The starting design was a 65-residue minibinder that laid its third and fourth helices against a bacterial protein annotated as containing a transcription regulator TrmB N-terminal domain. Every structure and change in binding described here came from computational prediction, with nothing measured at the bench.

Target sequence: MIHQLLKQLGFSDKEIQIYLAILQHGKATPVEIARATKINRSTVYNIADGLAEKGIIAQDLGGKIKYFVARPPKDLTEIVGKEKKKLDEKQKLIDSAIQELQVFTKDTKYSVPKIVFIGDEDLENYLYKQSPTWNESILKKDKTFTWWGFQDRHFVSHYEEWIDWYWESCPSSKDVSLKLLSNESAEEIKSKKFPRRKIKFFNASEDFTGTIWINGDYVIMIVCAKRPHYLVEIHDELLAHNLRSVFKGIWSNVE

Starting design: QTEDERKEIIALIKMAPRLAGDPELARRLIKLVERAGDDPEKIRALISFLSSVLFLFYYRDISNQ

Structure prediction before any mutation:
């Protein structure tokens, strides 16, 4: 089974044979390892040098003859440690690049709207992923900290686990107020009464069947009456502002 | 087919009285349509979105009468 474990760690068959032979000998010449593995001497030399560079064996060069010296098997952790260090360094480079690239976005006065399309298989995970970002936008961009929009009845029937999670567990949701129009019946609306969560019945035409949310500078549409479901997310201050003003106007005139 | 649908929604945005009164909003909506490229699913989703937006502007206008 050790051969399989070492293969899963990315070692070749020859690397495994040579490494295990060095472990069994404790200290050996390239000739001794070649005899034990039946791998030619030049290949043993090259592969063992590579293993030494990875820090999992050592070389003793102090005399006339080169020896490969076994290191404790716990030193295999050196491979993971080196990879983790490389990833940490790459993360630092990415963080620096993000900071510099944001200067380019500040130089663009007429930024283009950002749009994301999410298909059926990713939609629910996207709701969980983006909810904190939507809340941050609500709290920064809406003076009344309000989630505006229209919520279709099919959304509630399909995504009630997310709705429960949003109000119970999502960061900052306790600071968010809700004002939604809905095509749910008046009796269904009354049964869902919560503090700071207001829903009004809105007699929309049969041609208006989607959920639309205004969360700060985000506009989100969800179509889920039939499978496949989909979500469109638009991040745009001007569009969100205009649609929020529309919903505020309708809200004032609906009882 | 997709090209025709794309041209239709762009023309509707340009001709809508409410959006024509705000040229920057109309330009941004046109840019959203252009970003869908030729993907039929994205174009259909955008048509649905923009139809809902136009309906909301229309409903607001008749509600303020």
């Amino acid at each position: 089974m050790i051969h399989q474990l070492l293969k899963q760690l990315g070692f070749s068959d020859k690397e495994i044979q040579i490494y295990l032979a060095i472990l069994q000998h404790g200290k050996a010449t390239p000739v001794e390892i070649a005899r034990a593995t039946k791998i030619n001497r030049s290949t043993v030399y090259n592969i063992a040098d590579g293993l030494a560079e990875k820090g999992i064996i050592a070389q003793d060069l102090g005399g006339k003859i080169k020896y490969f010296v076994a290191r404790p098997p716990k030193d295999l952790t050196e491979i993971v440690g080196k990879e983790k260090k490389k990833l940490d360094e790459k993360q630092k480079l990415i963080d620096s690049a993000i900071q510099e690239l944001q200067v380019f976005t500040k130089d663009t006065k007429y930024s283009v709207p950002k749009i994301v399309f999410i298909g059926d298989e990713d939609l629910e995970n996207y709701l969980y992923k983006q909810s904190p970002t939507w809340n941050e936008s609500i709290l920064k961009k809406d003076k009344t900290f309000t989630w505006w929009g229209f919520q279709d009845r099919h959304f509630v029937s399909h995504y009630e686990e997310w709705i429960d999670w949003y109000w119970e567990s999502c960061p900052s949701s306790k600071d968010v107020s809700l004002k939604l129009l809905s095509n749910e019946s008046a009796e269904e609306i009354k049964s869902k009464k919560f503090p700071r969560r207001k829903i009004k019945f809105f007699n929309a035409s049969e041609d208006f069947t989607g959920t639309i949310w205004i969360n700060g500078d985000y506009v989100i549409m969800i179509v889920c009456a039939k499978r496949p479901h989909y979500l469109v997310e638009i991040h745009d201050e001007l569009l969100a502002h205009n649609l929020r003003s529309v919903f505020k106007g309708i809200w004032s005139n609906v009882e | 087919q997709t090209e025709d649908e794309r041209k239709e929604i762009i023309a509707l945005i340009k001709m809508a009285p409410r959006l024509a009164g705000d040229p920057e909003l109309a330009r941004r909506l046109i840019k959203l349509v252009e970003r869908a490229g030729d993907d039929p699913e994205k174009i259909r989703a955008l048509i649905s979105f923009l139809s809902s937006v136009l309906f909301l502007f229309y409903y607001r206008d008749i509600s303020n009468q």

The site was largely hydrophobic, built from strands, loops and a helical stretch. On the binder's helix 3, L25 and L29 met target L239, L32 lay against P113, I115 and I234, and R28 formed a salt bridge with D236. On helix 4, F49 sat among target V219, M221, I234 and L239, while the residues from S52 to R60 covered F202, F208, L243, V246, F247 and I250. Each variant was made from the working design, the best at that point, and compared with it.

Note on L32->K with F49->A: predicted binding went down sharply. The binder could no longer be placed reliably on the target. Both original residues had touched target I234, and a charge at one position and a mere methyl group at the other probably spoiled this hydrophobic center, though their effects could not be separated.

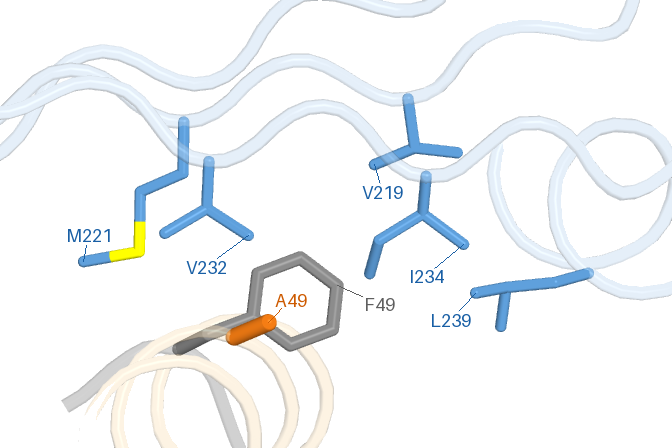
F49->A beside target V219, M221, I234 and L239, with the old side chain gray, the new one orange and target residues blue, as in all the close-ups. Here and below, any dashes link polar atoms that lie close in one sampled model; some don't hold up in repeat predictions, and the text doesn't count them.

The K42->R mutation was predicted to spare affinity for the target. Lysine and arginine both rested against target F117 from helix 4. Each offers a long, flexible chain with a positive tip, which may explain the even exchange. The working design kept its lysine.

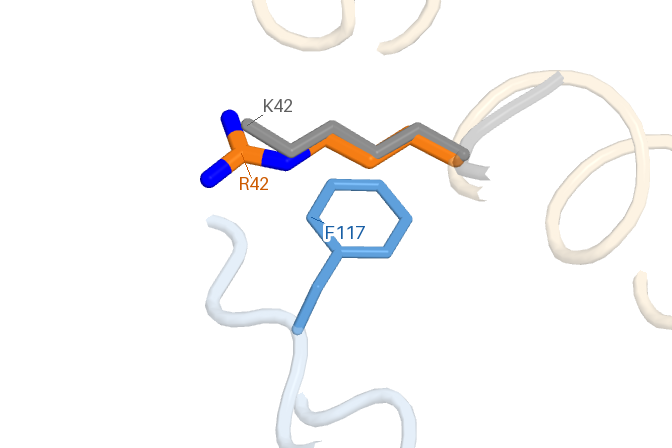
K42->R next to target F117.

There was reason to expect that L32->Q with R60->L made binding much weaker. No dependable bound structure emerged. Leucine could plausibly have covered target V246 as R60 had, whereas glutamine brought a polar amide to the nonpolar patch under L32. That cast suspicion on position 32, although this pair alone could not settle it.

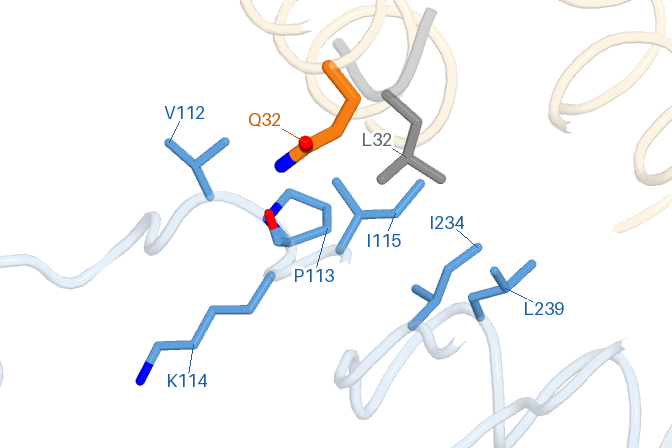
L32->Q, overlaid on the earlier design's pose, near target P113, I115, I234 and L239.

Note on L25->Q with S48->F: predicted binding stayed about the same. On helix 3, Q25 kept the leucine's contact with target L239 and touched L238 in place of N242. On helix 4, S48 had only grazed the target, while F48 reached G210, M221 and V223. Either both changes were tolerated or one offset the other, and neither was retained.

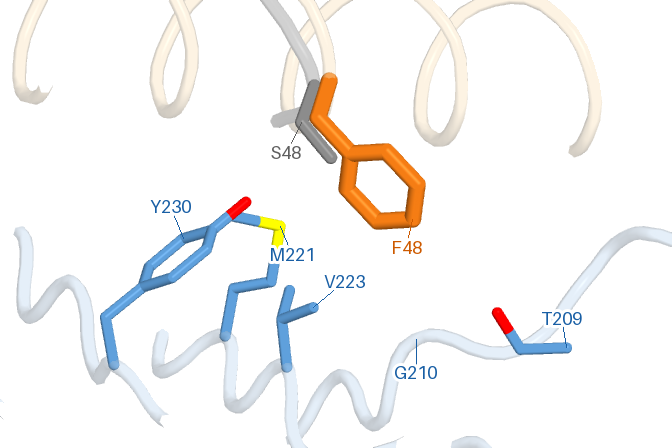
S48->F among target T209, G210, M221, V223 and Y230.

The L46->S mutation compromised predicted affinity. L46 had leaned from helix 4 onto I115 in a target strand, and with serine the binder's placement became uncertain. A small hydroxyl side chain probably could not replace the leucine's hydrophobic cover.

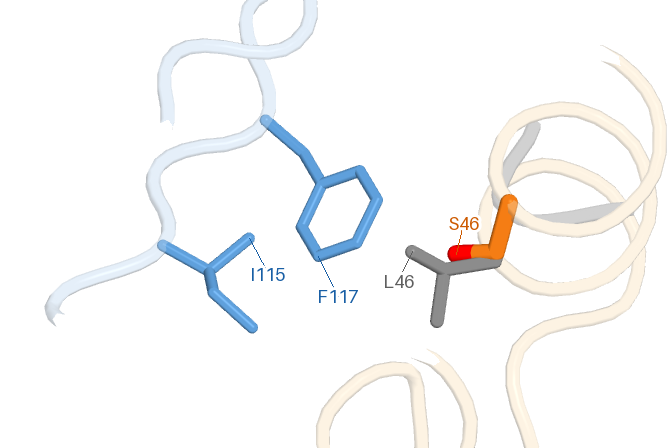
L46->S beside target I115 and F117.

There was reason to expect that L25->A made binding far weaker. The leucine had reached target L239 and N242, and the alanine variant found no convincing fit. Since glutamine had been accepted here, at least alongside F48, the position seemed to need length more than a purely nonpolar side chain.

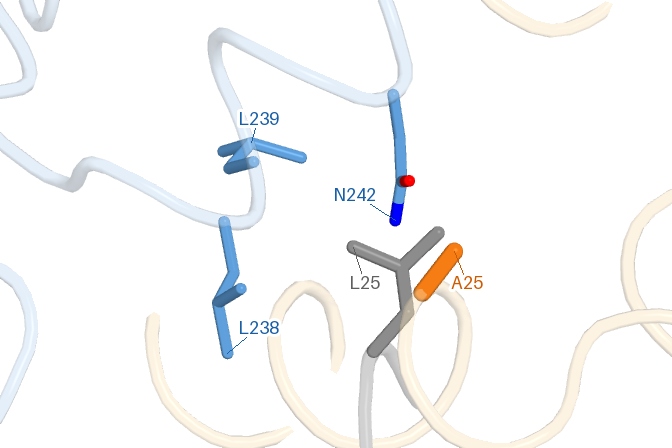
L25->A facing target L238, L239 and N242.

Note on R28->P with F49->Y: computed binding fell steeply, and the complex could not be modelled with confidence. R28 had paired with target D236, hydrogen-bonded to the S111 backbone and lain against P113 and L238. Proline can supply neither polar interaction and tends to break helices, while tyrosine added a hydroxyl to a hydrophobic pocket. Either could have done harm.

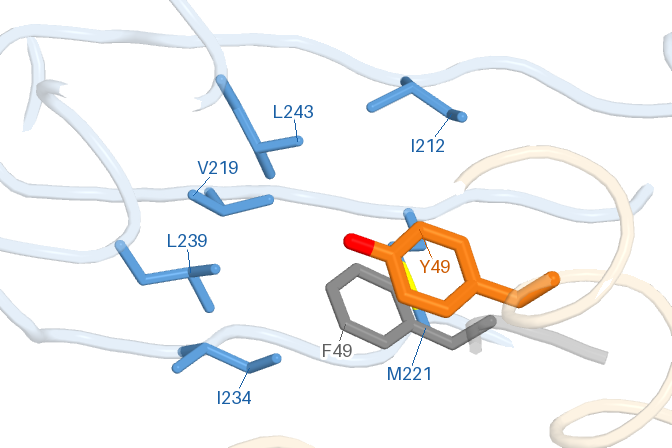
F49->Y among target I212, V219, M221, I234, L239 and L243.

The paired L32->I and S48->R mutations boosted predicted affinity. I32 remained against target P113 and I234, though it gave up I115. R48 reached well beyond the old serine, hydrogen-bonding to T209 in a target loop and lying along V223. That new bond was an appealing explanation, but neither mutation was tested alone. Both entered the working design.

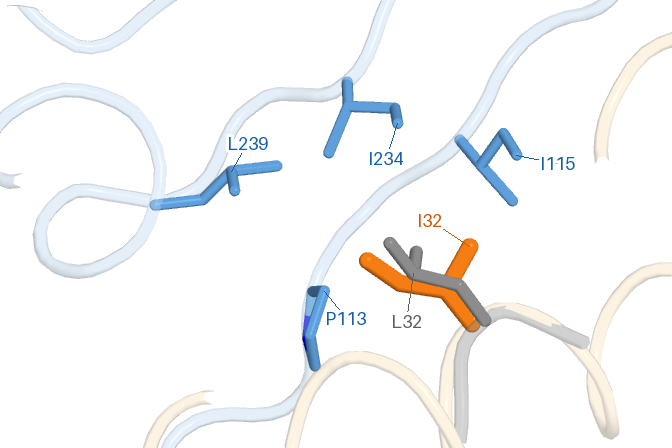
L32->I near target P113, I115, I234 and L239.

There was reason to expect that I32->Q made binding much weaker. Where isoleucine had covered target P113 and I234, glutamine left the binder without a trustworthy placement. This single change isolated the position and suggested that it needed a hydrocarbon side chain, since burying an amide without hydrogen-bond partners is costly.

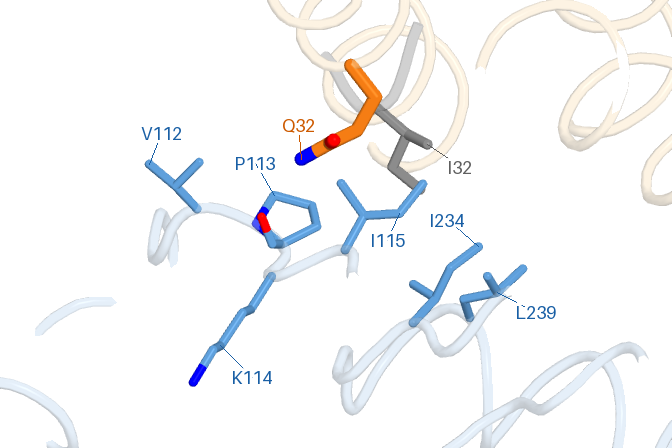
I32->Q, superimposed on the earlier design's pose, near target P113, I115, I234 and L239.

Note on R28->Y with L46->I: predicted binding dropped a long way, with no reliable arrangement of the two proteins. Tyrosine could not reproduce the salt bridge from R28 to target D236. L46, by now touching target F117, became a beta-branched residue that may have fitted differently. The loss could not be assigned to either alone.

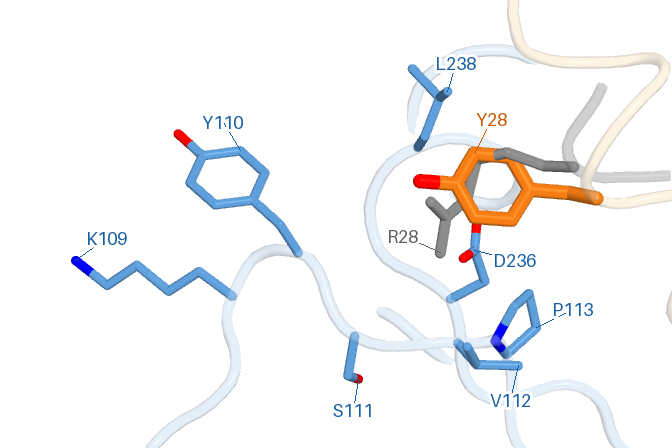
R28->Y beside target S111, V112, P113, D236 and L238.

The R35->Q mutation raised predicted affinity. Like the arginine, Q35 hydrogen-bonded from helix 3 to the backbone of target P113, but it also settled against I115. Elsewhere, binder R48 gained contact with M221. A shorter, neutral side chain apparently fitted this strand edge better while preserving the bond. Q35 joined the working design.

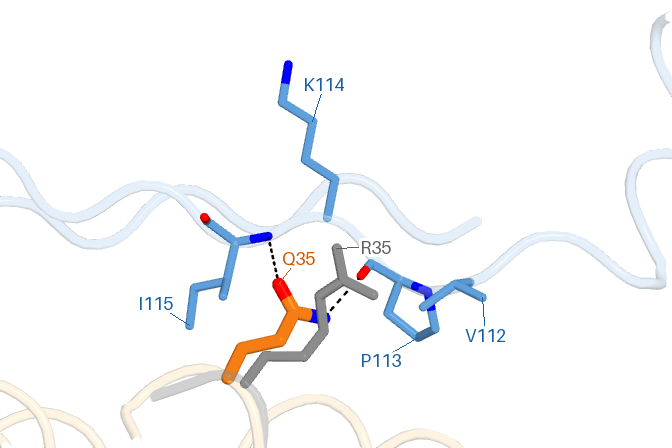
R35->Q alongside target V112, P113, K114 and I115.

There was reason to expect that R18->M with F49->Y made binding weaker. On helix 2, R18 had been hydrogen-bonding to target N242, whereas methionine made no lasting contact. Y49 stayed in the pocket, bonding to the V219 backbone and touching V232 but losing L239. Its new hydrogen bond evidently did not outweigh the pair's combined costs.

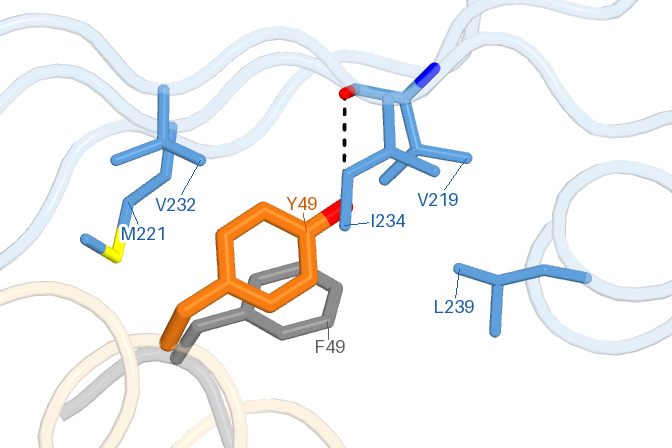
F49->Y surrounded by target V219, M221, V232, I234 and L239.

Note on A36->K with K42->M: modelled binding went down markedly. A36, at the end of helix 3, had only brushed target F117. K36 reached I115, and M42 kept the contact with F117. Farther away, binder R18 lost its bond to N242, L25 left L238, and R28 no longer lay snugly against D236. The changes may have shifted the binder, perhaps because lysine crowded the strand.

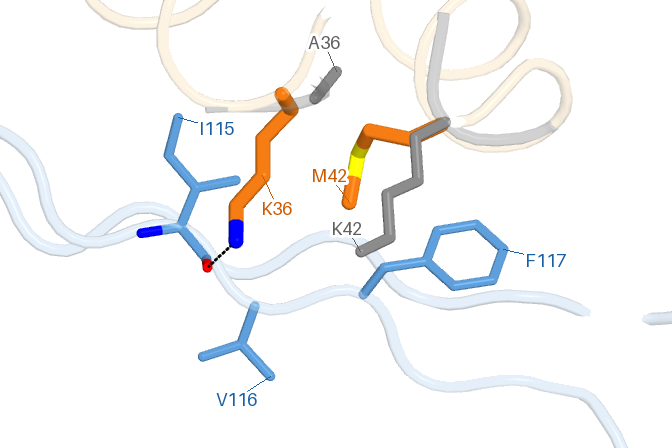
K42->M and A36->K next to target I115, V116 and F117.

The A20->S and K31->M mutations together boosted predicted affinity. Position 20, on helix 2, stayed essentially clear of the target. On helix 3, K31 had touched target P113, and M31 covered both P113 and V112. An uncharged chain plausibly suited these nonpolar loop residues, though serine's share was unknown. The R18 bond to N242 and the L25 contact with L238 vanished here too, so neither seemed essential. Both mutations were carried forward.

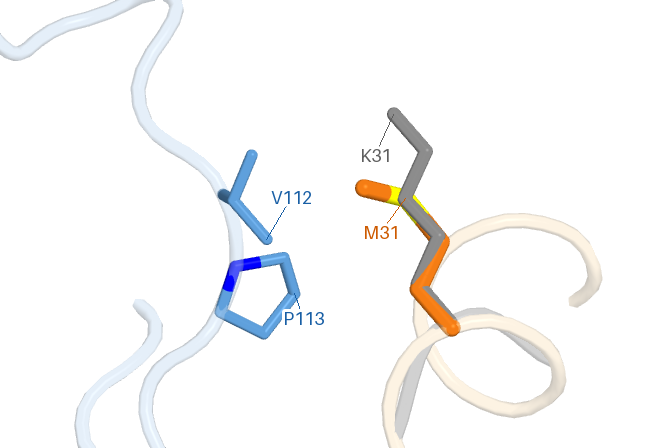
K31->M against target V112 and P113.

There was reason to expect that A36->Y with S52->L made binding weaker. Y36 spread over target I115 and F117, while L52 touched F208 as serine had. Binder F49 gained I212, but L46 lost F117. The bulky tyrosine may have displaced L46 from its partner, a reminder that an added contact can cost an existing one.

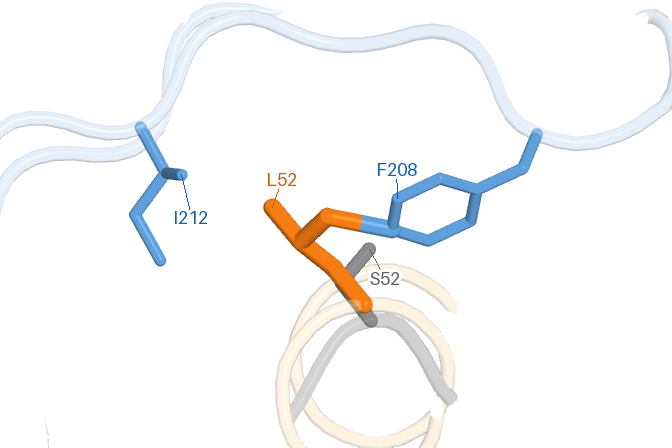
S52->L near target F208 and I212.

Note on A45->K: predicted binding stayed put. From helix 4, lysine met the same target rings as alanine, F117 and Y230, and binder L46 regained I115. There seemed to be room for a longer chain but little reward for it, so the working design kept A45.

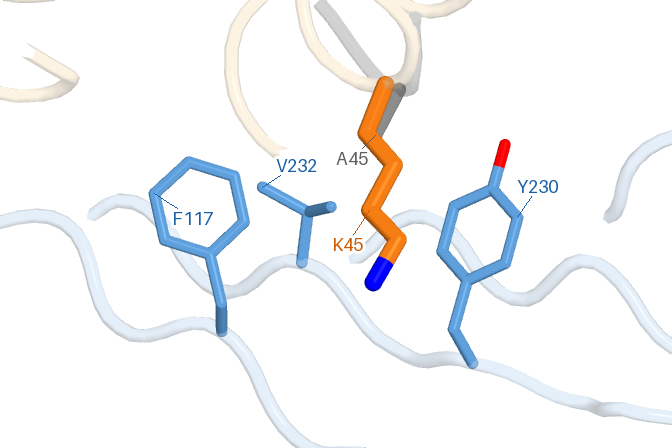
A45->K beside target F117, Y230 and V232.

The A45->K and S52->L mutations together were predicted to spare affinity. K45 again lay against target F117 and Y230, and L52 extended from F208 to I212 and M221. The contacts did not explain why this extra coverage brought no gain. Leucine's acceptance here did suggest that Y36 had been the earlier liability. Neither mutation was kept.

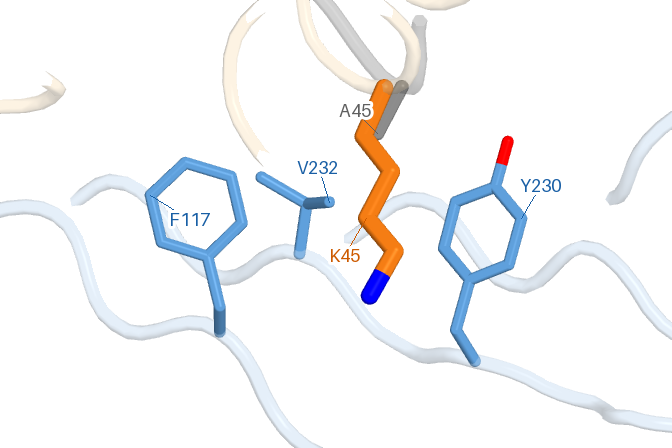
A45->K, from the paired variant, near target F117, Y230 and V232.

There was reason to expect that R60->F made binding neither stronger nor weaker. Late in helix 4, phenylalanine kept the arginine's contact with target V246 and added G249, while binder F57 picked up L243. The positive charge therefore appeared dispensable, but the ring offered no clear advantage, and R60 stayed.

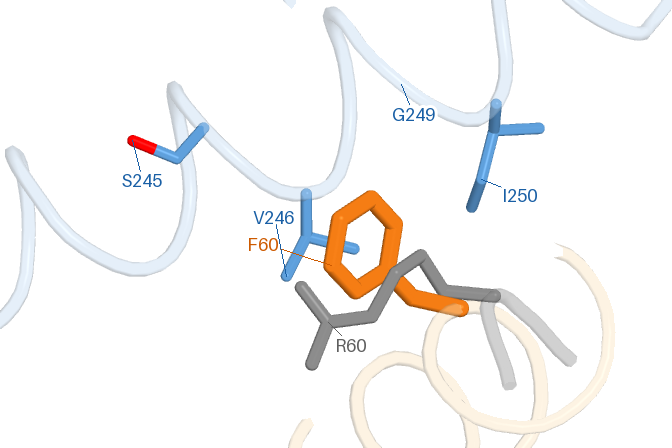
R60->F facing target S245, V246, G249 and I250.

The best design overall carried A20->S, K31->M, L32->I, R35->Q and S48->R. It had a confidently modelled interface and was predicted to bind far better than the starting design.

Final design: QTEDERKEIIALIKMAPRLSGDPELARRLIMIVEQAGDDPEKIRALIRFLSSVLFLFYYRDISNQ

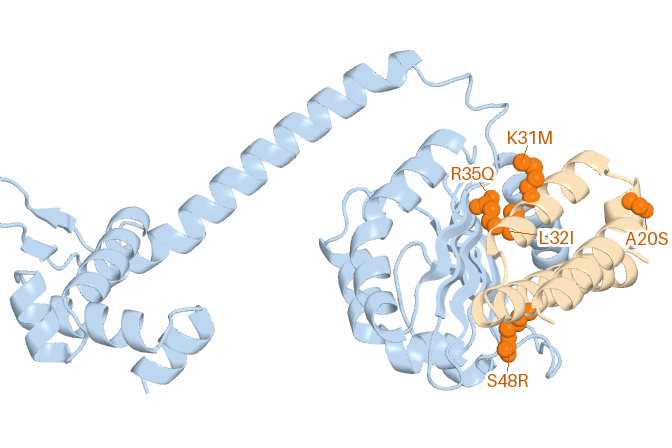
The whole final complex, with the target pale blue, the binder pale orange and the side chains that differ from the start as orange spheres.

For this target, the predictions favored a hydrophobic center, with leucine or isoleucine at binder position 32 against target P113 and I234, phenylalanine at 49 in the pocket lined by V219, M221 and L239, leucine at 46 near I115 and F117, and a side chain at 25 long enough to reach L239. The contacts from binder V53, F55, L56, F57 and Y59 extended this surface but were never probed by mutation.

Around that center, the predictions favored polar groups with definite partners: arginine at 28 for target D236, glutamine at 35 for the P113 backbone, and arginine at 48 for T209, along with methionine at 31 over V112 and P113. Of these, only Q35 was tested alone. Positions 42, 45, 52 and 60 accepted some substitutions without predicted gain. The clearest things to avoid were a polar residue at 32, alanine at 25 and serine at 46. Replacing R28 or F49, or enlarging A36, also accompanied weaker predicted binding every time, although always alongside a second mutation.